# Edits to a minibinder against a Mycena TKL/TKL-ccin protein kinase

The target is a TKL/TKL-ccin protein kinase from Mycena, possibly a single domain of it.

Target sequence: MVRMPDDLNQAEDFIKKFRREVHVWSPLKHKNILPLIGVCEDLTPLPVLISPFYEFGHIETYLRKHPEINRQELVLGVASGLEFLHANDIVHGDLKPQNVLVDKQGTARICDFGISKILNRSGFTTCTVGTAPYMAPELLFVIDGMAVDELPSTTKSSDVYSFGLVALEILTSLPSKGRPSKAIVTATMLAKLRPKRMDYDVRTVKSETWSVLDQCWTFEPQQRPAISQVLRKLDSSF

Starting binder sequence: MKKWKISLLSIEIDPSGDDDGPFVLLIFYVRITNDDGESEDLEVEVFVPKSFVPALLSEWSDSELEQLLKKIEEVLKERLS

A model of the two together, with the target as the first chain:
Amino acid sequence: MVRMPDDLNQAEDFIKKFRREVHVWSPLKHKNILPLIGVCEDLTPLPVLISPFYEFGHIETYLRKHPEINRQELVLGVASGLEFLHANDIVHGDLKPQNVLVDKQGTARICDFGISKILNRSGFTTCTVGTAPYMAPELLFVIDGMAVDELPSTTKSSDVYSFGLVALEILTSLPSKGRPSKAIVTATMLAKLRPKRMDYDVRTVKSETWSVLDQCWTFEPQQRPAISQVLRKLDSSF
Amino acid sequence: MKKWKISLLSIEIDPSGDDDGPFVLLIFYVRITNDDGESEDLEVEVFVPKSFVPALLSEWSDSELEQLLKKIEEVLKERLS
Repeated sequence: MVRMPDDLNQAEDFIKKFRREVHVWSPLKHKNILPLIGVCEDLTPLPVLISPFYEFGHIETYLRKHPEINRQELVLGVASGLEFLHANDIVHGDLKPQNVLVDKQGTARICDFGISKILNRSGFTTCTVGTAPYMAPELLFVIDGMAVDELPSTTKSSDVYSFGLVALEILTSLPSKGRPSKAIVTATMLAKLRPKRMDYDVRTVKSETWSVLDQCWTFEPQQRPAISQVLRKLDSSF
Repeated sequence: MKKWKISLLSIEIDPSGDDDGPFVLLIFYVRITNDDGESEDLEVEVFVPKSFVPALLSEWSDSELEQLLKKIEEVLKERLS
């Protein structure tokens, strides 16, 4: 017999958030989005989410096992999925290679949108060492005198920054570098932590493609392009 | 309407999940097969209160597992038929 948590307030808060995010995810149908097949919101026995299992796994594992595949199609798939989310006013908030699956047809599908917010809002911090290499710089909460209660939220622009890092990793198989502790990071240091052109081979990433990704990493969030612009420019650059 | 049979492939506990939250994530990998020989593999994410994890790890009874699998089947029937 499954027992409810001892703290009923935490369980009720979790269930409210769970239902809200399920209602966001369940109507989403797109070739580059992991579909929600079924859900149970009944606390007896437990909350349940059902989705397809893709044997190829997340994109990082897939690329290791299949180095000869068309990486450009995967990048365009991720961009198209993110464009769909943004067109529906959904911010992913945690885009990283582990949240991109590859389906049976070799198509990229974004996953884990909404669920991370449910789990994180149950009293967790939003950032840990080694889990933040894809975060936009404005999401690191210690920037020259910033108070804890002034911490920024994820946005469509922060998704675009993360997309640029994910796209670069898909194209190159070179993982994003670790980021320093948020406690000691300044705006100047954050501006320098983005990918540098000199570290990448022009044969692997063309100058035209790099120019598009470079715009995704613009330091000022409001100056980053919309994902729809990124998608069109990437498609043209390939 | 097609009749689907559910086979359990494996179970995982997500160790990277919510160390500070009230729930942990159990992931069931299942295969569903119909009378036409079609099959699909599914990922079933079950959110379990942390207070239940020691009991689950030490003794997951056949009855408790069977009840969970029946619930999964009910959810699938609503969505796949």

All structures here are computed models of binder with target, and every outcome is a prediction rather than a measurement.

## Trial 1

D41E/I72Y is predicted to destabilize the complex greatly, and the running best remains the starting design. There, D41 in the binder's third strand lies against target F53 and shares a backbone hydrogen bond with it, while I72 in the binder's helix makes no lasting target contact. The variant cannot be docked reliably, so neither the longer acid nor the bulky ring can be singled out.

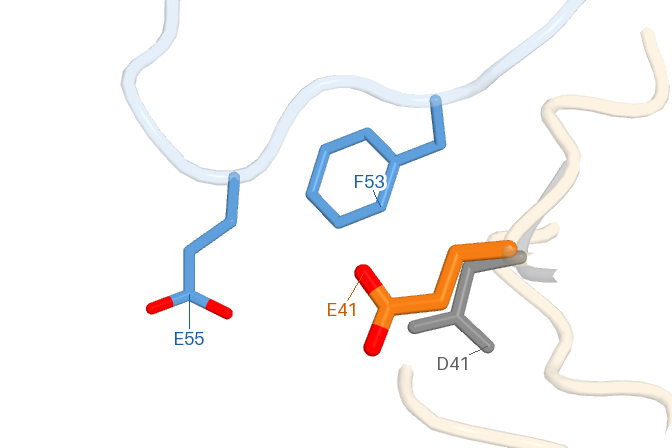
D41E beside target F53 and E55, with the old side chain gray, the new one orange and target residues blue. These views use one predicted model apiece and draw its polar contacts as dashes; the text goes by what most predictions agree on, which may be fewer bonds.

## Trial 2

With F23E/F52I/V75A, the modelled interface deteriorates sharply, and the edits are dropped. Binder F23, in the second strand, covers target P5 and F14, loop residue F52 meets target V2, and helix residue V75 meets target C40. No dependable complex emerges. Adding charge at one nonpolar contact while shrinking two others plausibly costs too much hydrophobic burial.

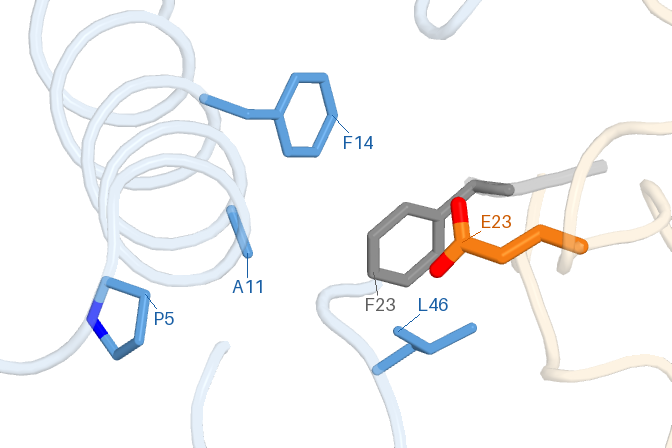
F23E with target P5, A11, F14 and L46.

## Trial 3

D19S/F23Y leaves predicted stability essentially unchanged and is not kept. Binder loop position 19, previously free of the target, gains a hydrogen bond to the backbone of target L119. The tyrosine retains target F14 but loses P5. These changes may offset each other, or both may matter little.

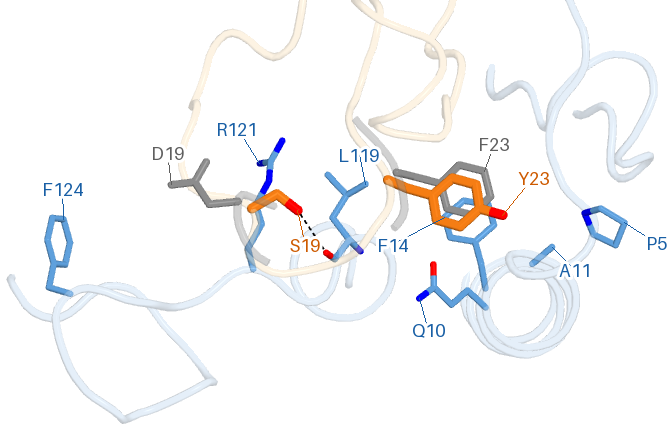
F23Y and D19S with target P5, F14, L119 and F124.

## Trial 4

L42T/E45D/E64D is predicted to destabilize the complex severely and is discarded. In the binder's third strand, L42 rests against target I50 and E45 pairs through its backbone with target L49; helix residue E64 has no regular partner. The variant's placement is uncertain. Since both acid swaps preserve charge, the smaller, more polar side chain at 42 is a reasonable but unproven suspect.

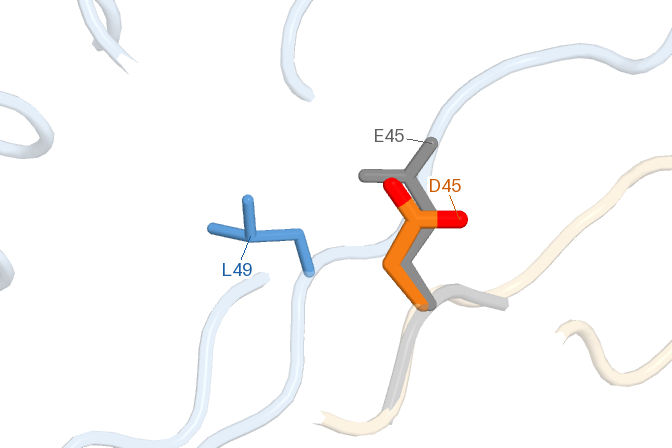
E45D near target L49, with the variant superimposed on the earlier design's pose.

## Trial 5

The modelled interface deteriorates with D20E/F47M/K71R, so the running best stands. Binder F47, in the third strand, sits among target F14, F18, P47, L49 and I115 and forms a backbone hydrogen bond with P47. Binder D20 and K71 only graze target F124 and P45, respectively. A flexible methionine may suit this hydrophobic pocket less well, but no trustworthy binding mode is available to confirm that.

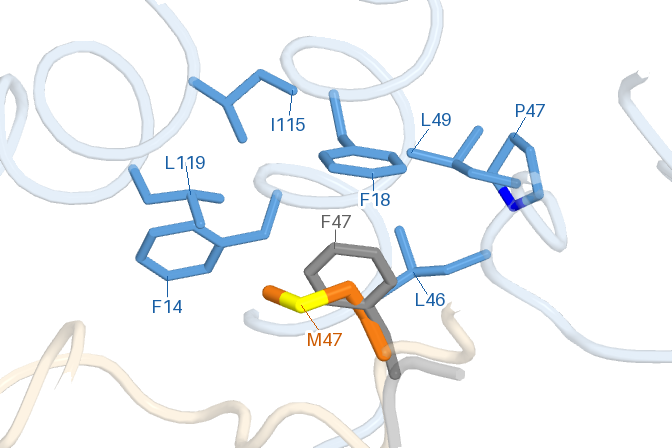
F47M among target F14, F18, P47, L49 and I115.

## Trial 6

D19Q/E43K is predicted to stabilize the complex and becomes the running best. Binder Q19 brushes target N120. K43, in the third strand, keeps the backbone hydrogen bond to target S51 but loses the contact with F53. Elsewhere, binder F47 exchanges target I115 for I118, and binder R79 leaves target G38. These contacts do not explain the gain, though removing two negative charges from an acidic binder may help.

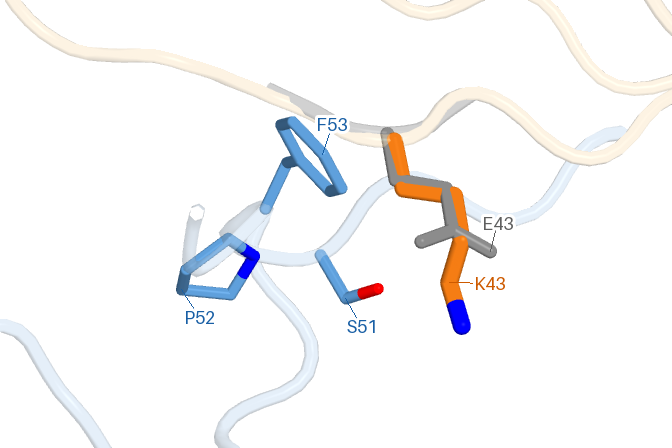
E43K alongside target S51, P52 and F53.

## Trial 7

F52D/S81N makes no appreciable difference to the modelled interface and is set aside. Binder F52 only skims target R3 in the running best, and the aspartate forms no persistent contact despite the nearby positive charge. The binder's last residue stays free either way. Binder F23 and R79 pick up target A11 and G38, respectively. Both edited sites appear peripheral.

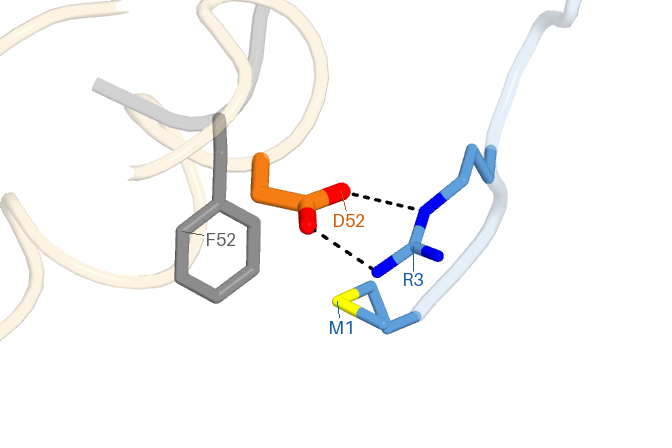
F52D near target M1 and R3.

## Trial 8

The modelled interface improves with Y29K/D41Y/L42Y, and all three edits are carried forward. In the binder's second strand, K29 preserves the contact with target F53 and adds a salt bridge to E55. Y41 retains both its backbone hydrogen bond and its packing with target F53, while Y42 extends from target I50 to I37. Binder K43 regains target F53, and a few other contacts rearrange. Better charge complementarity and wider hydrophobic coverage could both contribute.

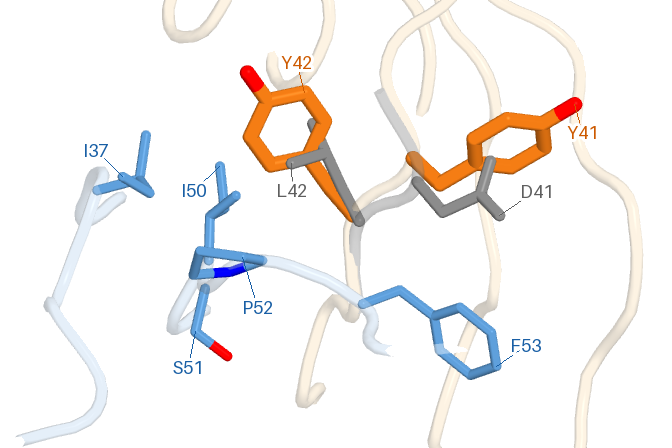
L42Y and D41Y with target I37, I50, P52 and F53.

## Trial 9

Predicted stability holds about level with F47W/E64D, which is not adopted. The tryptophan keeps target F18 and L119 and adds L46, but gives up F14, P47, L49, I118 and the backbone hydrogen bond to P47. Binder position 64 still has no partner. Binder L25 loses target L119, while new contacts from binder F23 to target I15 and L46, and from binder L68 to target V48, may compensate.

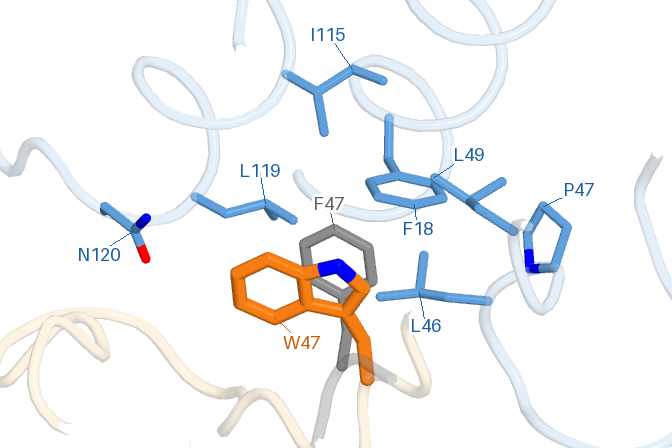
F47W among target F18, L46, P47, L49 and L119.

## Trial 10

F23V/F52Y neither improves nor degrades the modelled interface noticeably, and the running best is retained. Valine at binder position 23 still reaches target F14, suggesting that a small hydrophobic group suffices there. At binder position 52, the tyrosine trades target M4 for V2 and R3, consistent with a loosely defined contact at the target's N-terminus.

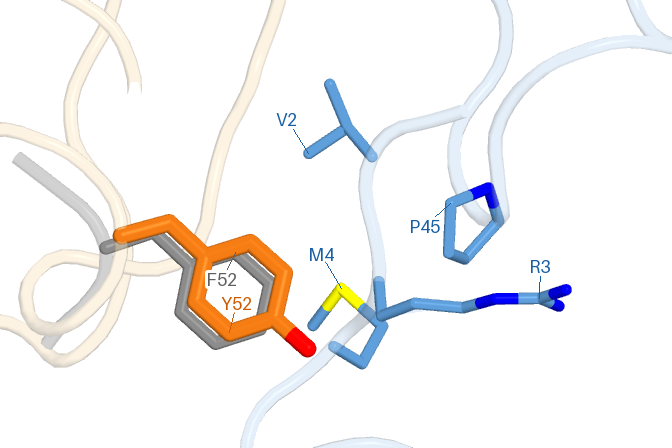
F52Y beside target V2, R3 and M4.

## Trial 11

L25F/L76G is predicted to destabilize the complex markedly and is rejected. In the second strand, binder L25 lies against target L119, which the phenylalanine only grazes. Glycine removes the light contacts of binder L76 with target I37 and I50. The binder moves, losing the salt bridge from its K29 to target E55 and the hold of its F47 on target P47, hydrogen bond included. The larger ring may fit poorly, or glycine may loosen the helix.

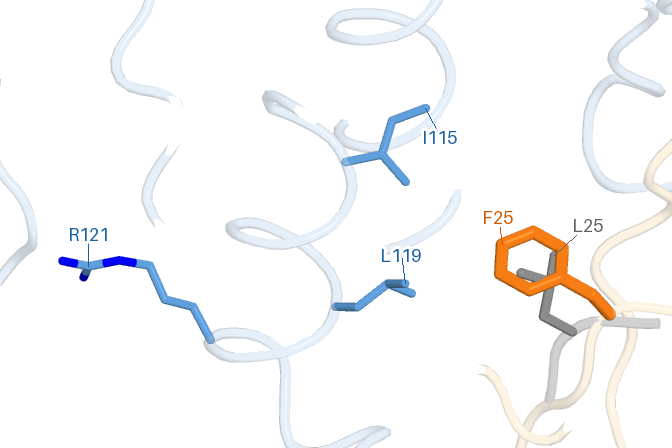
L25F near target I115, L119 and R121.

## Trial 12

G17E/V44W/I72W causes a large deterioration of the modelled interface and is not retained. W44, in the binder's third strand, reaches target V48 as well as I50, but binder positions 17 and 72 lose their faint contacts with target R121 and I50, respectively. As the binder is displaced, its L25 leaves target L119, and its F47 loses target F14 and the hydrogen bond to P47. Two tryptophans probably crowd the region around target I50, echoing the aromatic at 72 in trial 1.

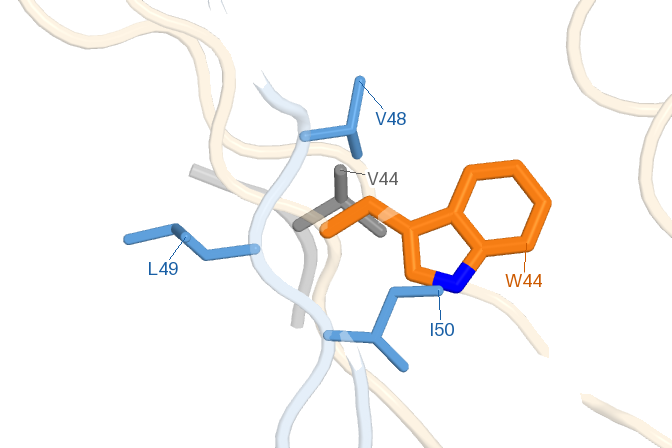
V44W against target V48, L49 and I50.

## Trial 13

L25V/L26N is predicted to stabilize the complex, giving a new running best. Binder V25 no longer reaches target L119, and its second-strand neighbor at 26 has no consistent target contact before or after. The binder settles in a different position. Direct contacts do not account for the improvement; a change in how the binder's sheet sits is one possibility.

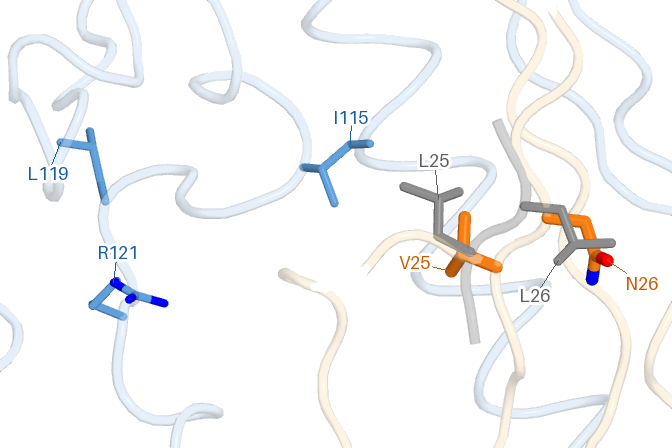
L25V and L26N with target I115, L119 and R121.

## Trial 14

With F47V/R79V, the modelled interface fares about as before, and the edits are not kept. Binder V47 contacts target F18, L46 and L119, giving up F14, P47, L49, I115 and the backbone hydrogen bond. Helix position 79 still meets target I37. The binder shifts, its L68 gaining target V48 and its F52 losing target R3. The pocket seems able to accept a smaller hydrophobic residue in this setting.

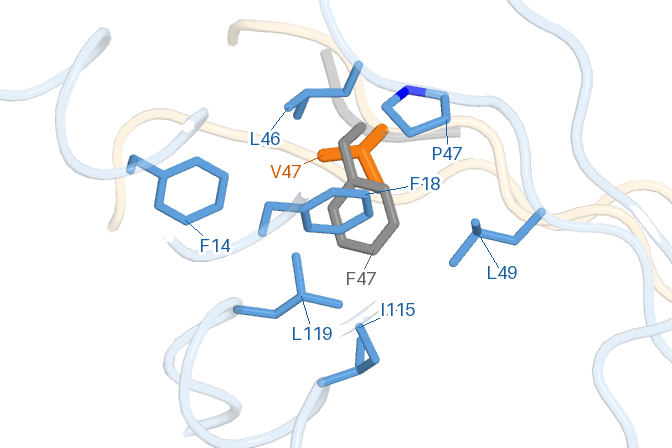
F47V among target F14, F18, L46, L49 and L119.

## Trial 15

K29L/Y42F is predicted to be roughly neutral, leaving the running best in place. Binder L29 contacts target F53 as the lysine does, which by now has no salt bridge to lose. Binder F42 covers target I37 and I50 just as the tyrosine does, and binder L68 picks up target V48. Nonpolar surface, rather than the hydroxyl, appears to be what position 42 supplies.

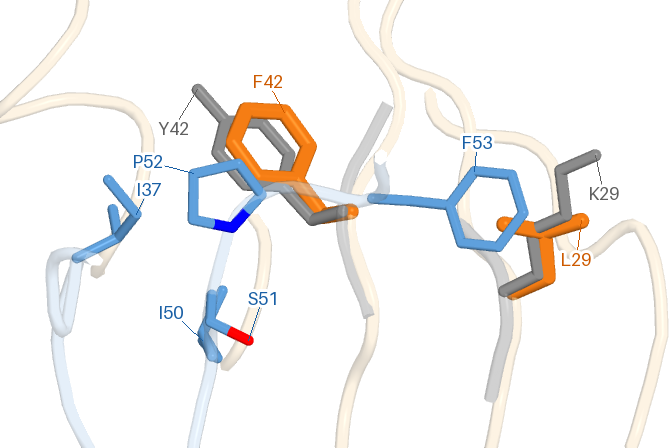
Y42F and K29L with target I37, I50, P52 and F53.

## Trial 16

Y41L/S51K/R79H improves the modelled interface and is taken forward as the running best. Binder L41 keeps its backbone hydrogen bond and packing with target F53 and also reaches E55. Binder loop position 51 trades glancing contacts with target P5 and D6 for one with D7, and H79 stays against target I37. Binder F23 gains target P45. A snugger leucine and a lysine near acidic residues may both help, but their effects cannot be separated.

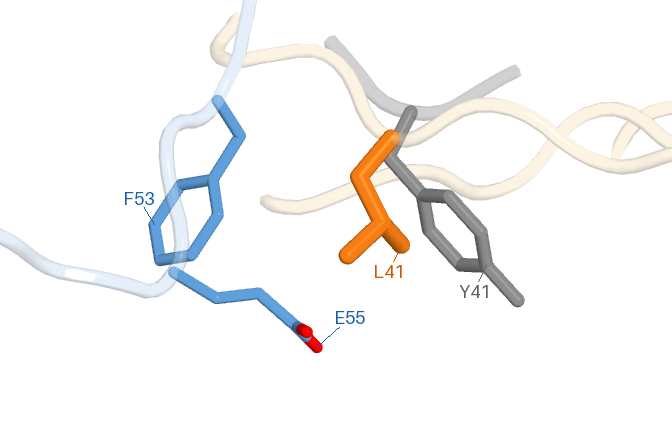
Y41L beside target F53 and E55.

## Trial 17

G21N/E45D/L68V has little effect on predicted stability and is left out. Binder loop position 21 exchanges a backbone hydrogen bond with target G123 for contact with F14, and helix position 68 moves from target V48 to V2. Binder P22 and F23 gain target A11, and binder V48 gains target R3. D45 preserves the backbone bond to target L49, which strengthens the suspicion of L42T in trial 4.

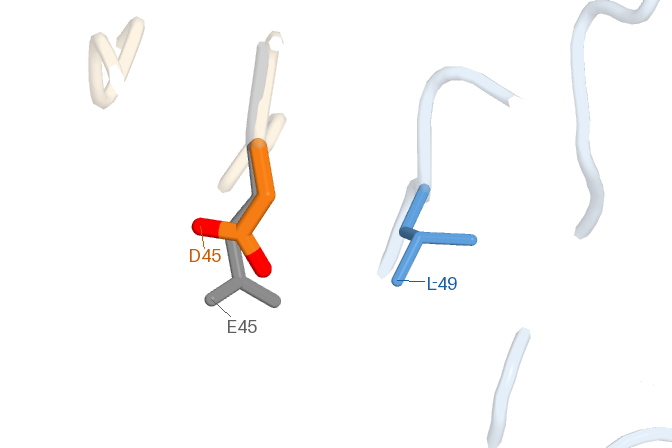
E45D next to target L49.

## Trial 18

Y42N/F47V is predicted to destabilize the complex substantially, and the running best stays. Binder Y42 covers target I37, I50 and P52, and binder F47 contacts target F18, L46, L49 and L119. The variant has no credible docked arrangement. Because F47V is tolerated in trial 14, the small polar residue at 42 is the likelier cause, although shrinking both side chains may compound the loss.

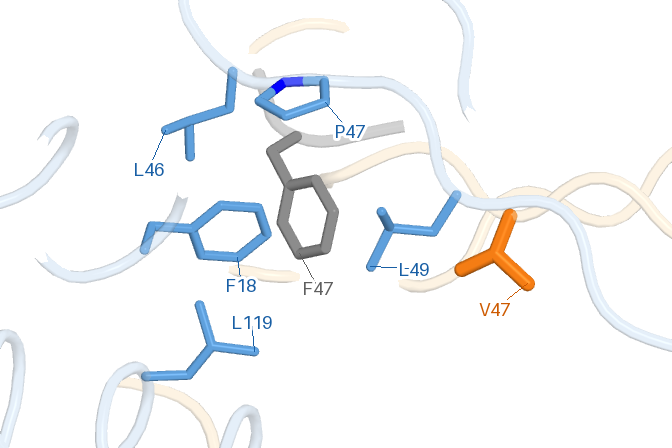
F47V among target F18, L46, L49 and L119, with the variant overlaid on the earlier design's pose.

## Final design and target preferences

The best design overall comes from trial 16 and carries D19Q/L25V/L26N/Y29K/D41L/L42Y/E43K/S51K/R79H relative to the start. Its interface is modelled with confidence, and its complex is predicted to be far more stable than the starting one.

Final binder sequence: MKKWKISLLSIEIDPSGDQDGPFVVNIFKVRITNDDGESELYKVEVFVPKKFVPALLSEWSDSELEQLLKKIEEVLKEHLS

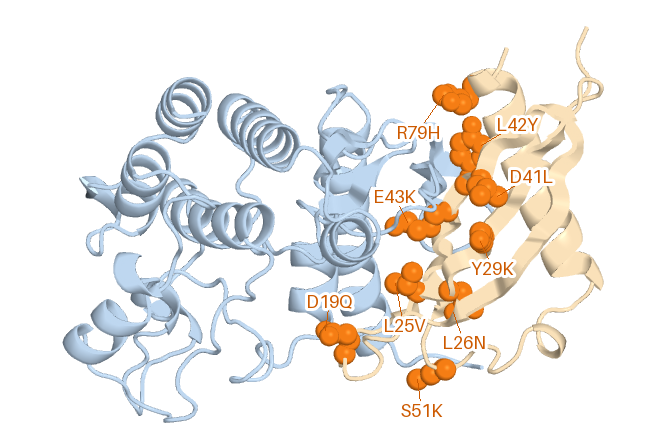
The whole final complex, with the target pale blue, the binder pale orange and side chains that differ from the start as orange spheres.

The predictions favor a binder that pairs its third strand with the target's, through backbone hydrogen bonds from binder positions 41, 43 and 45 to target F53, S51 and L49. Hydrophobic side chains reinforce this pairing. Binder position 42 does best with tyrosine or phenylalanine over target I37 and I50, while binder V44, V46, L68, I72, V75 and L76 cover target V48 and I50.

Binder position 47 favors a hydrophobic residue facing target F18 and L119, with phenylalanine, tryptophan and valine each workable in some setting. Binder position 23 accepts phenylalanine, tyrosine or valine against target F14. Near target F53 and E55, the better designs replace binder acids with leucine or tyrosine at 41 and lysine at 43, and binder E40 ends up in a salt bridge with target K104. Binder position 25 is best kept compact, while 52 appears permissive.

The predictions argue against small polar residues at binder position 42, bulky aromatics at 25, 44 or 72, an acid at 23 and glycine at helix position 76. Each occurs only alongside other edits, so these cautions remain inferences.